Biochemist: The target is a bacterial SRPBCC family protein, with this sequence: MRRYIHETVVSTPPESLFRAITELTHWPRWDPELESIEHDGALAPGTRFFLTPRGGPRVRMSIEKAEAPSCFSDLSHLPLATLRTVHEFHPVPGGGTRVRLTLEVFGPLGFLWDRLLVRKQAAGAEAQTRAFVRHVEQRS

The starting binder is a nanobody: QVQLQESGGGLVQAGGSLRLSCAASGSITGLTVFTWYRQAPGKQREWVATMIGDLFEMYASSVEGRFTLSRDNAKNTVYLQMNSLKPEDTAVYYCNLLWRDRFYWGQGTQVTVSS

The predicted pose of the binder on its target:
């Protein structure tokens, strides 16, 4: 298993961040690598949805956890591997929010998907988090 | 030392077909990942298709249903069969190999689709 963790502190409240991350069909609005999300609105653990990166292919996804306002976790089902993506939103003293992104890849081909995909995603985590937070703040 | 050689490019009319080959030299054992990319003039390089060992094939949405990957393990060669070609498919096509945590690139082969 390979794990990457990124943290940043922002002024946006946890509730606003959680609401935005759980609006799955809006992800392409702040993530330029995504073409579309197919999702029916349910947030129960095990809910399936589909993510299409720019250019494809369509990826099967499921919700692992959605605990308002502090945690949203999803699973990307890759050939012989799973990528877990965990967003956490924790209040910090003084009124900000710690945004924590955890990327974990595991399974028989986890090492391969780390090299092909996850390592690059982890390297871009700061920029992606800034784009996400900007999106949330522009909506309010 | 691994070297990749693409071949099979050329000029074809729209609706035609071409088969690209990517031949890998050297002793290659274990899991391989072959990927085709393409780059048209003035555009960024784009992903076309990926073959993971003999297990899985994935295609860009722009080519799915028209392009098919195959391989000949005895020759360490991956093929890209390109059918129903469109002018938008005009590009230099590059083969990439990920093997033992290293990437290897071919020099590319030109595909030109005339209208």
């Amino acid at each position: 298993m390979r794990r990457y963790i990124h943290e940043t502190v922002v002024s946006t409240p946890p509730e606003s961040l959680f609401r935005a991350i759980t609006e799955l069909t809006h992800w392409p609005r702040w993530d330029p690598e995504l073409e579309s999300i197919e999702h029916d609105g349910a947030l129960a653990p095990g809910t399936r949805f589909f993510l299409t990166p720019r250019g494809g292919p369509r990826v099967r996804m499921s919700i692992e956890k959605a605990e308002a306002p502090s945690c949203f976790s999803d699973l990307s089902h890759l050939p012989l591997a799973t990528l877990r993506t965990v967003h956490e939103f924790h209040p910090v003293p003084g009124g900000g929010t710690r945004v924590r992104l955890t990327l974990e890849v595991f399974g028989p081909l986890g090492f391969l998907w780390d090299r092909l995909l996850v390592r690059k995603q982890a390297a871009g985590a700061e920029a992606q988090t800034r784009a996400f937070v900007r999106h949330v703040e522009q909506r309010s | 030392q691994v070297q990749l050689q693409e071949s099979g490019g050329g000029l074809v009319q729209a609706g035609g077909s071409l088969r690209l080959s990517c031949a890998a030299s050297g002793s290659i054992t274990g899991l391989t990942v072959f990927t085709w990319y393409r780059q048209a003039p003035g555009k960024q390089r784009e992903w076309v298709a990926t073959m993971i060992g003999d297990l899985f094939e994935m295609y860009a949405s722009s080519v799915e249903g028209r392009f098919t990957l195959s391989r000949d393990n005895a020759k360490n060669t991956v093929y890209l069969q390109m059918n129903s070609l469109k002018p938008e498919d005009t590009a230099v096509y590059y083969c990439n190999l990920l093997w033992r945590d290293r990437f290897y690139w071919g020099q590319g082969t030109q595909v030109t689709v005339s209208s």

Structural biologist: Every structure and outcome here reflects how a computer prediction sees the interface, and none is a laboratory measurement.

Biochemist: Numbering sequentially along each chain, the first variant has L31V in the binder's CDR1 and F56D in CDR2. Does it improve recognition of the target?

Structural biologist: No, predicted recognition worsens. Valine shortens a hydrophobic side chain, and aspartate replaces an aromatic ring with a negative charge. Neither the start nor the variant has a reliable pose, so contacts cannot explain the decline. The start remains the working design.

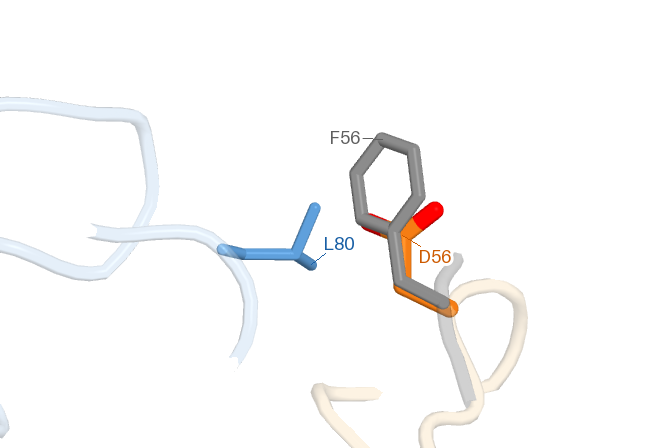
F56D near target Leu80, with the old binder laid onto the new pose; the old side chain is gray, the new one orange and the target's residues blue. Only one of the repeated predictions is pictured each time, with dashes for its possible hydrogen bonds; the discussion ignores those that don't recur across predictions.

Biochemist: Rate L31F with L98W, in CDR1 and CDR3, as positive, negative or null for affinity.

Structural biologist: Negative, most likely, going by the prediction. Both leucines become larger aromatic residues, which need more room. The binder's placement stays uncertain, though, so I can't say that either ring clashes.

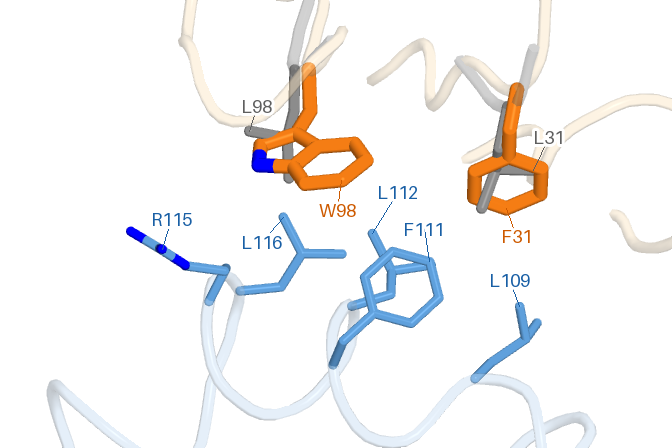
L98W and L31F, with target Leu109, Phe111, Leu112, Arg115 and Leu116.

Biochemist: How does binding shift, if at all, with D101N and F103S in CDR3?

Structural biologist: It is predicted to shift downward. The loop gives up a negative charge and an aromatic ring for two neutral polar groups. With no trustworthy pose, neither loss can be tied to a partner on the target.

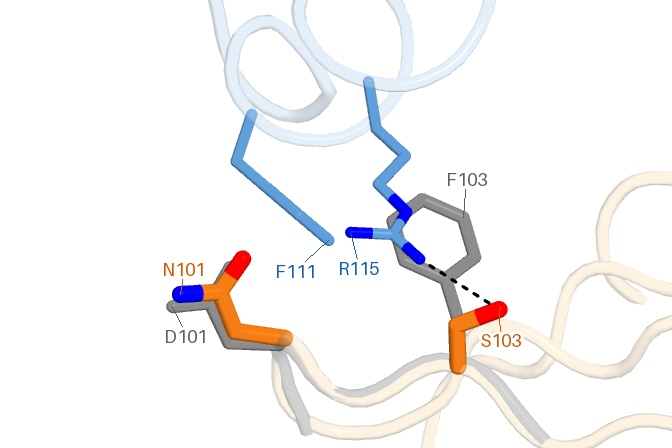
D101N and F103S near target Phe111 and Arg115, with the old binder laid onto the new pose.

Biochemist: Does V33I in CDR1, together with F103K, improve recognition?

Structural biologist: No, modelled recognition is poorer. Isoleucine adds a carbon at 33, while lysine puts a flexible, positive side chain in place of the ring at 103. The pose is still unresolved, and either substitution could be responsible.

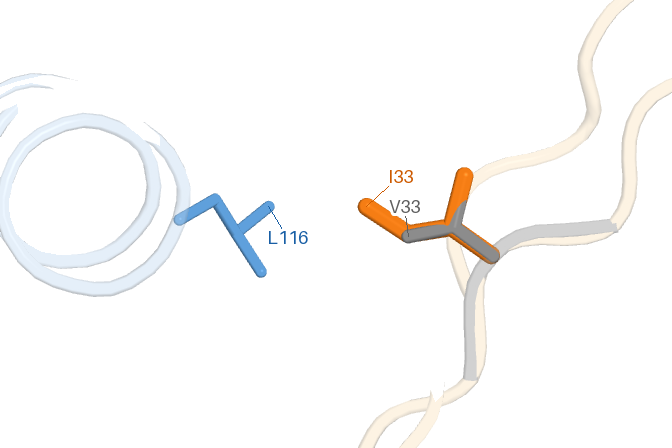
V33I near target Leu116, with the old binder laid onto the new pose.

Biochemist: How would you rate F103Y alone for affinity?

Structural biologist: Most likely negative, as computed. Tyrosine keeps the ring and adds only a hydroxyl, so in this background even a conservative substitution at 103 is disfavored. There are no dependable contacts to show why.

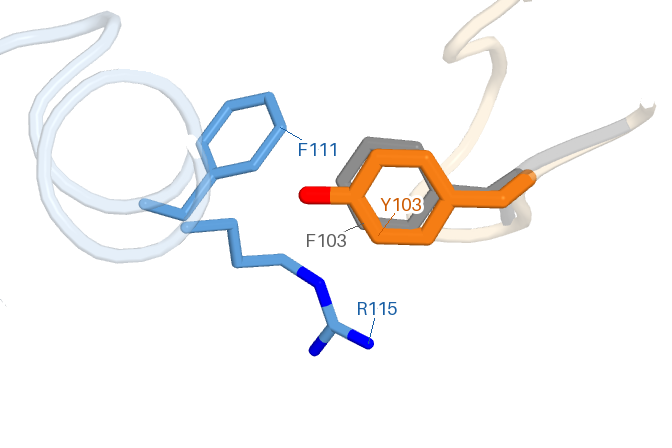
F103Y near target Phe111 and Arg115, with the old binder laid onto the new pose.

Biochemist: Which way does binding move with F34Q in CDR1 and M58F in CDR2?

Structural biologist: Downward, in the prediction. An aromatic residue turns polar at 34, and a flexible methionine becomes a rigid ring at 58. The binder again finds no clear placement, leaving the cause open.

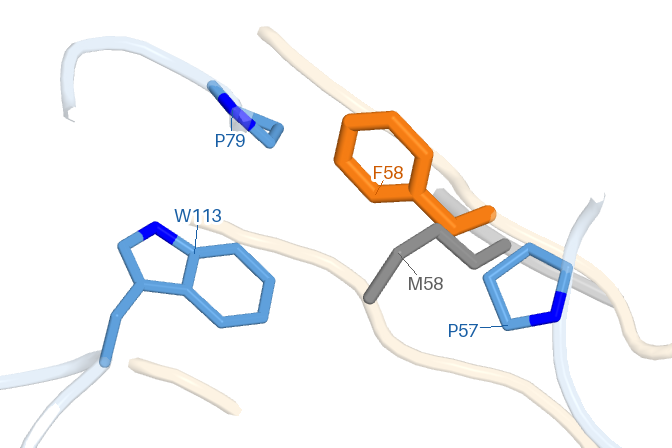
M58F, with target Pro57, Pro79 and Trp113.

Biochemist: Is the target better recognized with F56Y alone?

Structural biologist: No, recognition is expected to worsen. The added hydroxyl makes the tip of this CDR2 ring more polar. That might be unwelcome, but without a settled pose it is only a guess.

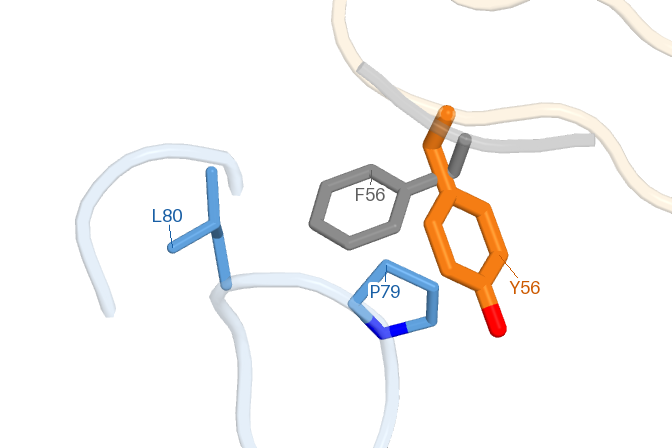
F56Y, with target Pro79 and Leu80.

Biochemist: Is L31V with F103E positive, negative or null for affinity?

Structural biologist: Probably negative, by the prediction. Position 31 gets smaller and 103 becomes acidic, and the pose remains doubtful. None of the substitutions so far is carried forward.

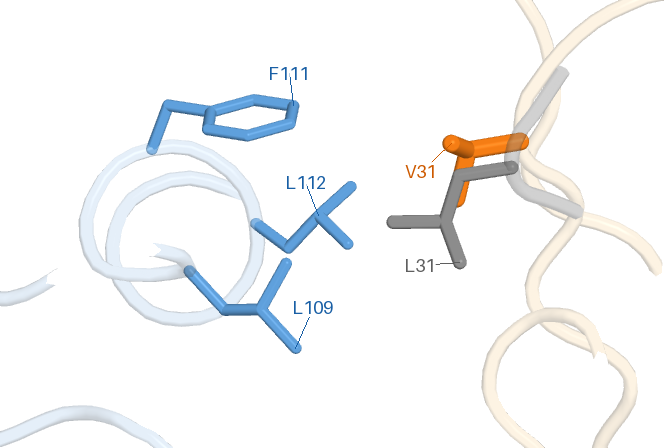
L31V, with target Leu109, Phe111 and Leu112.

Biochemist: What happens to binding with T32S in CDR1 and E57K in CDR2?

Structural biologist: Predicted binding shifts upward, and the binder now takes a defined pose. Yet neither Ser32 nor Lys57 touches the target consistently, so their contacts don't explain the gain. Losing a methyl group at 32 could alter the loop's shape, and reversing the charge at 57 could alter the electrostatics, but the two effects can't be separated. Both substitutions enter the working design.

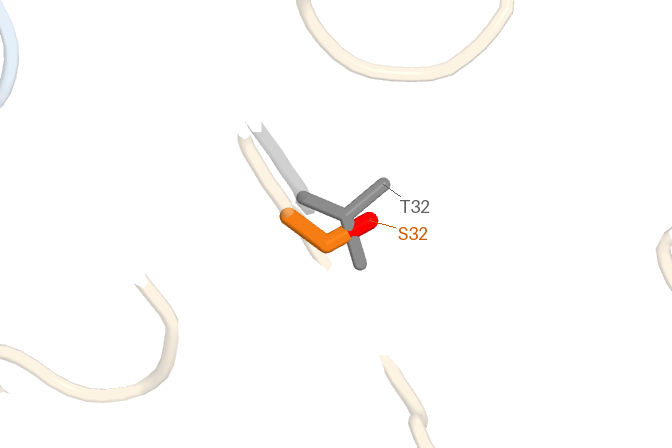
T32S, with no target residue close enough to be drawn.

Biochemist: Does V33A, on that background, confer improved recognition?

Structural biologist: Yes, predicted recognition improves. The binder's Val33 rests against Leu112 and Leu116 in a helical part of the target, whereas alanine reaches only Leu116. Meanwhile, the binder's Leu98 gains contact with target Leu112, and its Asp101 with target Arg115. I infer that the smaller side chain lets CDR3 settle closer to the helix, so a contact lost at one position can be repaid elsewhere. Ala33 is kept.

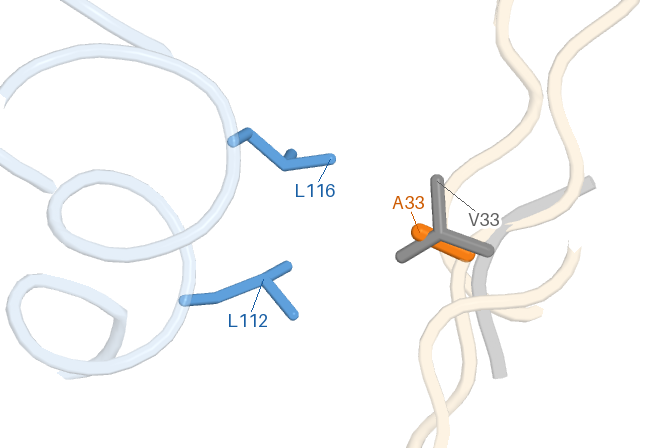
V33A, with target Leu112 and Leu116.

Biochemist: How do you rate F103P for affinity?

Structural biologist: Strongly negative, most likely, as modelled. The binder's Phe103 lies against target Arg115, and with proline the pose is no longer reliable. An aromatic face is a good partner for arginine's long chain and flat, charged end. Proline removes that face and also constrains the backbone, and either could unsettle CDR3.

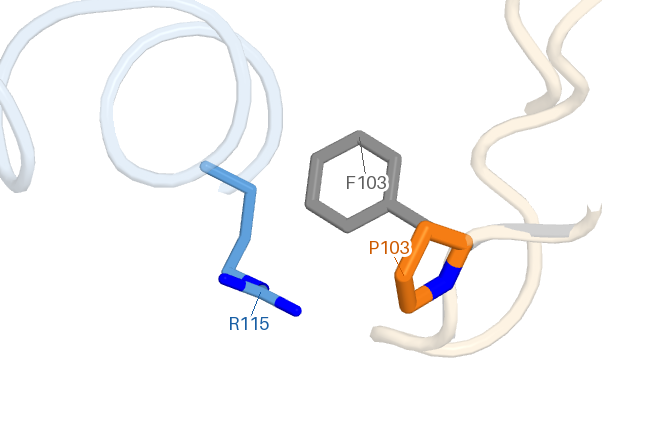
F103P near target Arg115, with the variant laid onto the earlier design's pose.

Biochemist: How does binding shift with D101E and F103V?

Structural biologist: Sharply downward, the prediction says. In the working design, the binder's Asp101 nestles against target Arg115, forming a salt bridge and a backbone hydrogen bond, while Phe103 leans on the same arginine. The variant has no dependable pose. Glutamate keeps the charge but holds it farther out, and valine lacks the ring, so the pair plausibly disrupts this grip, though I can't apportion the loss.

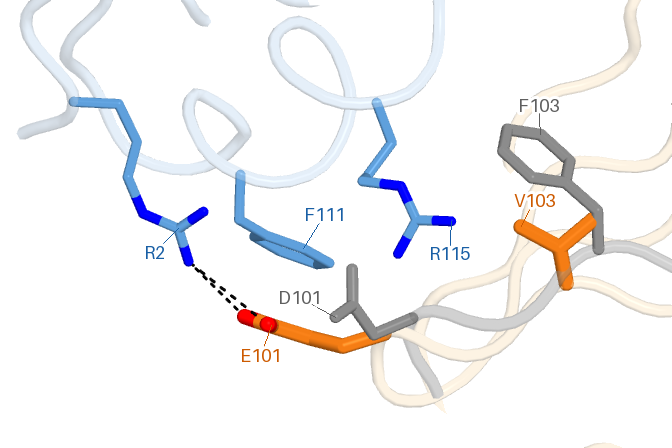
D101E and F103V, with target Arg2, Phe111 and Arg115.

Biochemist: Does L31N with L98F improve recognition?

Structural biologist: No, computed recognition is far worse. The binder's Leu31 covers target Leu109 and Phe111, and its Leu98 fits against target Leu112, Arg115 and Leu116. After the substitutions, the placement becomes uncertain. Asparagine is a poor chemical match for such a greasy patch, and phenylalanine may be the wrong shape at 98. Either could account for the result.

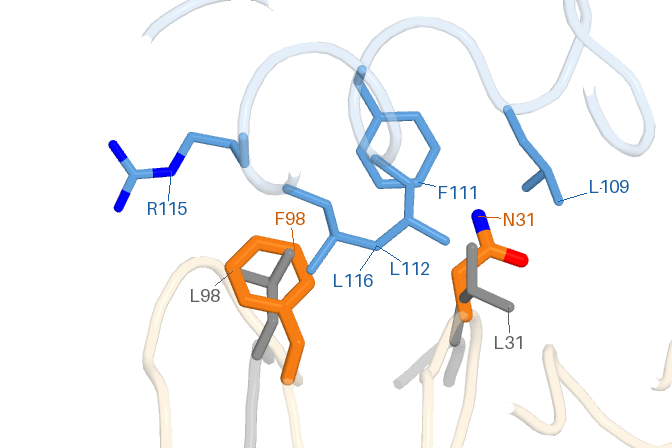
L98F and L31N, with target Leu109, Phe111, Leu112, Arg115 and Leu116.

Biochemist: Rate L31I with F34W, both in CDR1, for affinity.

Structural biologist: Strongly positive, most likely, in the prediction. The binder's Ile31 keeps leucine's contacts with target Leu109 and Phe111 and also reaches Leu112, which the binder's Ala33 now touches as well. Isoleucine is the same size as leucine but branches nearer the backbone, which may suit this patch. Position 34 makes no persistent target contact as either phenylalanine or tryptophan, though the larger ring might support the loop from within. Neither substitution can take the credit alone, and both join the working design.

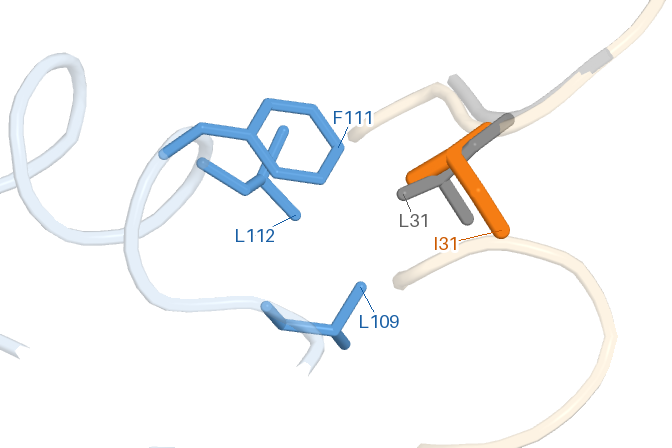
L31I, with target Leu109, Phe111 and Leu112.

Biochemist: Where does binding go with F56Y and D101E?

Structural biologist: It is expected to go down. The binder's Tyr56 sits against Pro79 and Leu80 in a target loop, just as phenylalanine does. Its Glu101 keeps the backbone hydrogen bond to target Arg115 but loses aspartate's salt bridge and close packing. That suggests side-chain length matters as well as charge. Still, F56Y is unfavorable by itself in the starting design and may contribute here.

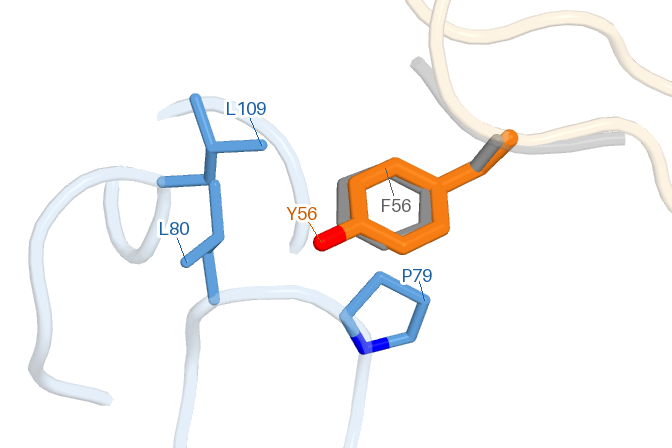
F56Y, with target Pro79, Leu80 and Leu109.

Biochemist: Does pairing F56Y with F103Y give better recognition?

Structural biologist: No, predicted recognition falls steeply. The binder's Tyr56 retains the contacts with target Pro79 and Leu80, and its Tyr103 still lies against target Arg115, even adding a hydrogen bond to that residue's backbone. These contacts don't explain the drop. Partly burying hydroxyls may cost more than the new bond returns, which would fit each tyrosine also faring worse alone in the starting design.

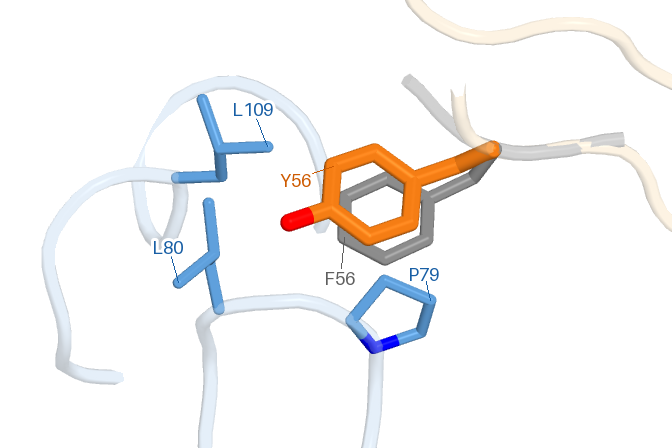
F56Y, with target Pro79, Leu80 and Leu109.

Biochemist: And I31L with D101I: positive, negative or null for affinity?

Structural biologist: Heavily negative, most likely, and the modelled pose changes. The binder's residue 31 moves from target Leu109, Phe111 and Leu112 to Leu112, Arg115 and Leu116. Its Ile101 loses all of aspartate's interactions with target Arg115 and touches Lys120 instead. Isoleucine cannot form a salt bridge, so the binder may have lost an anchor, but the return to leucine at 31 could also matter. The working design stays as it is.

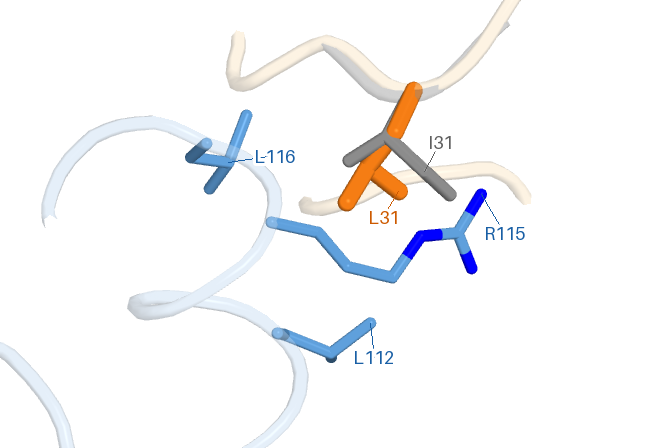
I31L near target Leu112, Arg115 and Leu116, with the old binder laid onto the new pose.

Biochemist: Which design is best overall?

Structural biologist: The one carrying L31I, T32S, V33A, F34W and E57K. It is predicted to bind far better than the start, with a confidently modelled interface. Its sequence is: QVQLQESGGGLVQAGGSLRLSCAASGSITGISAWTWYRQAPGKQREWVATMIGDLFKMYASSVEGRFTLSRDNAKNTVYLQMNSLKPEDTAVYYCNLLWRDRFYWGQGTQVTVSS

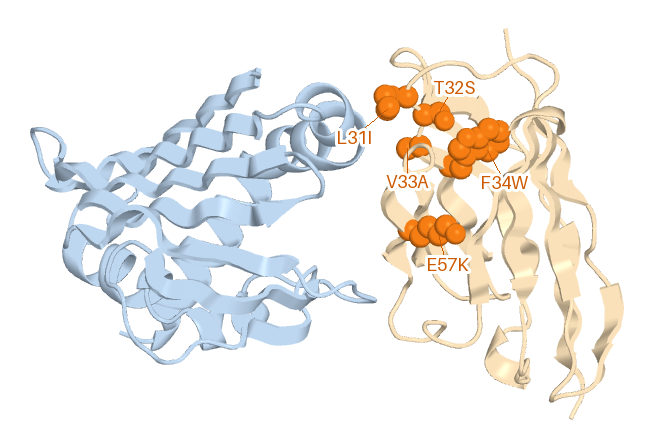
The whole final complex, with the target pale blue, the binder pale orange and the side chains that differ from the start as orange spheres.

Biochemist: So what does this target want from a binder?

Structural biologist: The predictions favor hydrophobic side chains fitted to the target's helical Phe111, Leu112, Trp113 and Leu116, plus the nearby loop residue Leu109. On the binder, that means isoleucine at 31, a small alanine at 33 and leucine at 98. The binder's Ile52 also meets target Leu112 and Trp113, and its Met58 meets Trp113. For target Arg115, the favored partners are a short acidic aspartate at 101 and a phenylalanine ring at 103.

The target's loops extend the interface. Its Pro79 and Leu80 take the binder's Phe56, its Gly56 and Pro57 take framework Trp47, and its Gly55 forms a backbone-to-backbone hydrogen bond with framework Ser61. Those framework residues and Ile52 are never varied, so their preferences are unknown. The binder's Ser32, Trp34 and Lys57 come with predicted gains despite making no steady target contact.

The predictions argue against tyrosine at 56 or 103, proline at 103 and going back to valine at 33. More tentatively, because these substitutions appear only in pairs, they also disfavor a polar or aromatic residue at 31, an aromatic one at 98, and lengthening or neutralizing the acid at 101.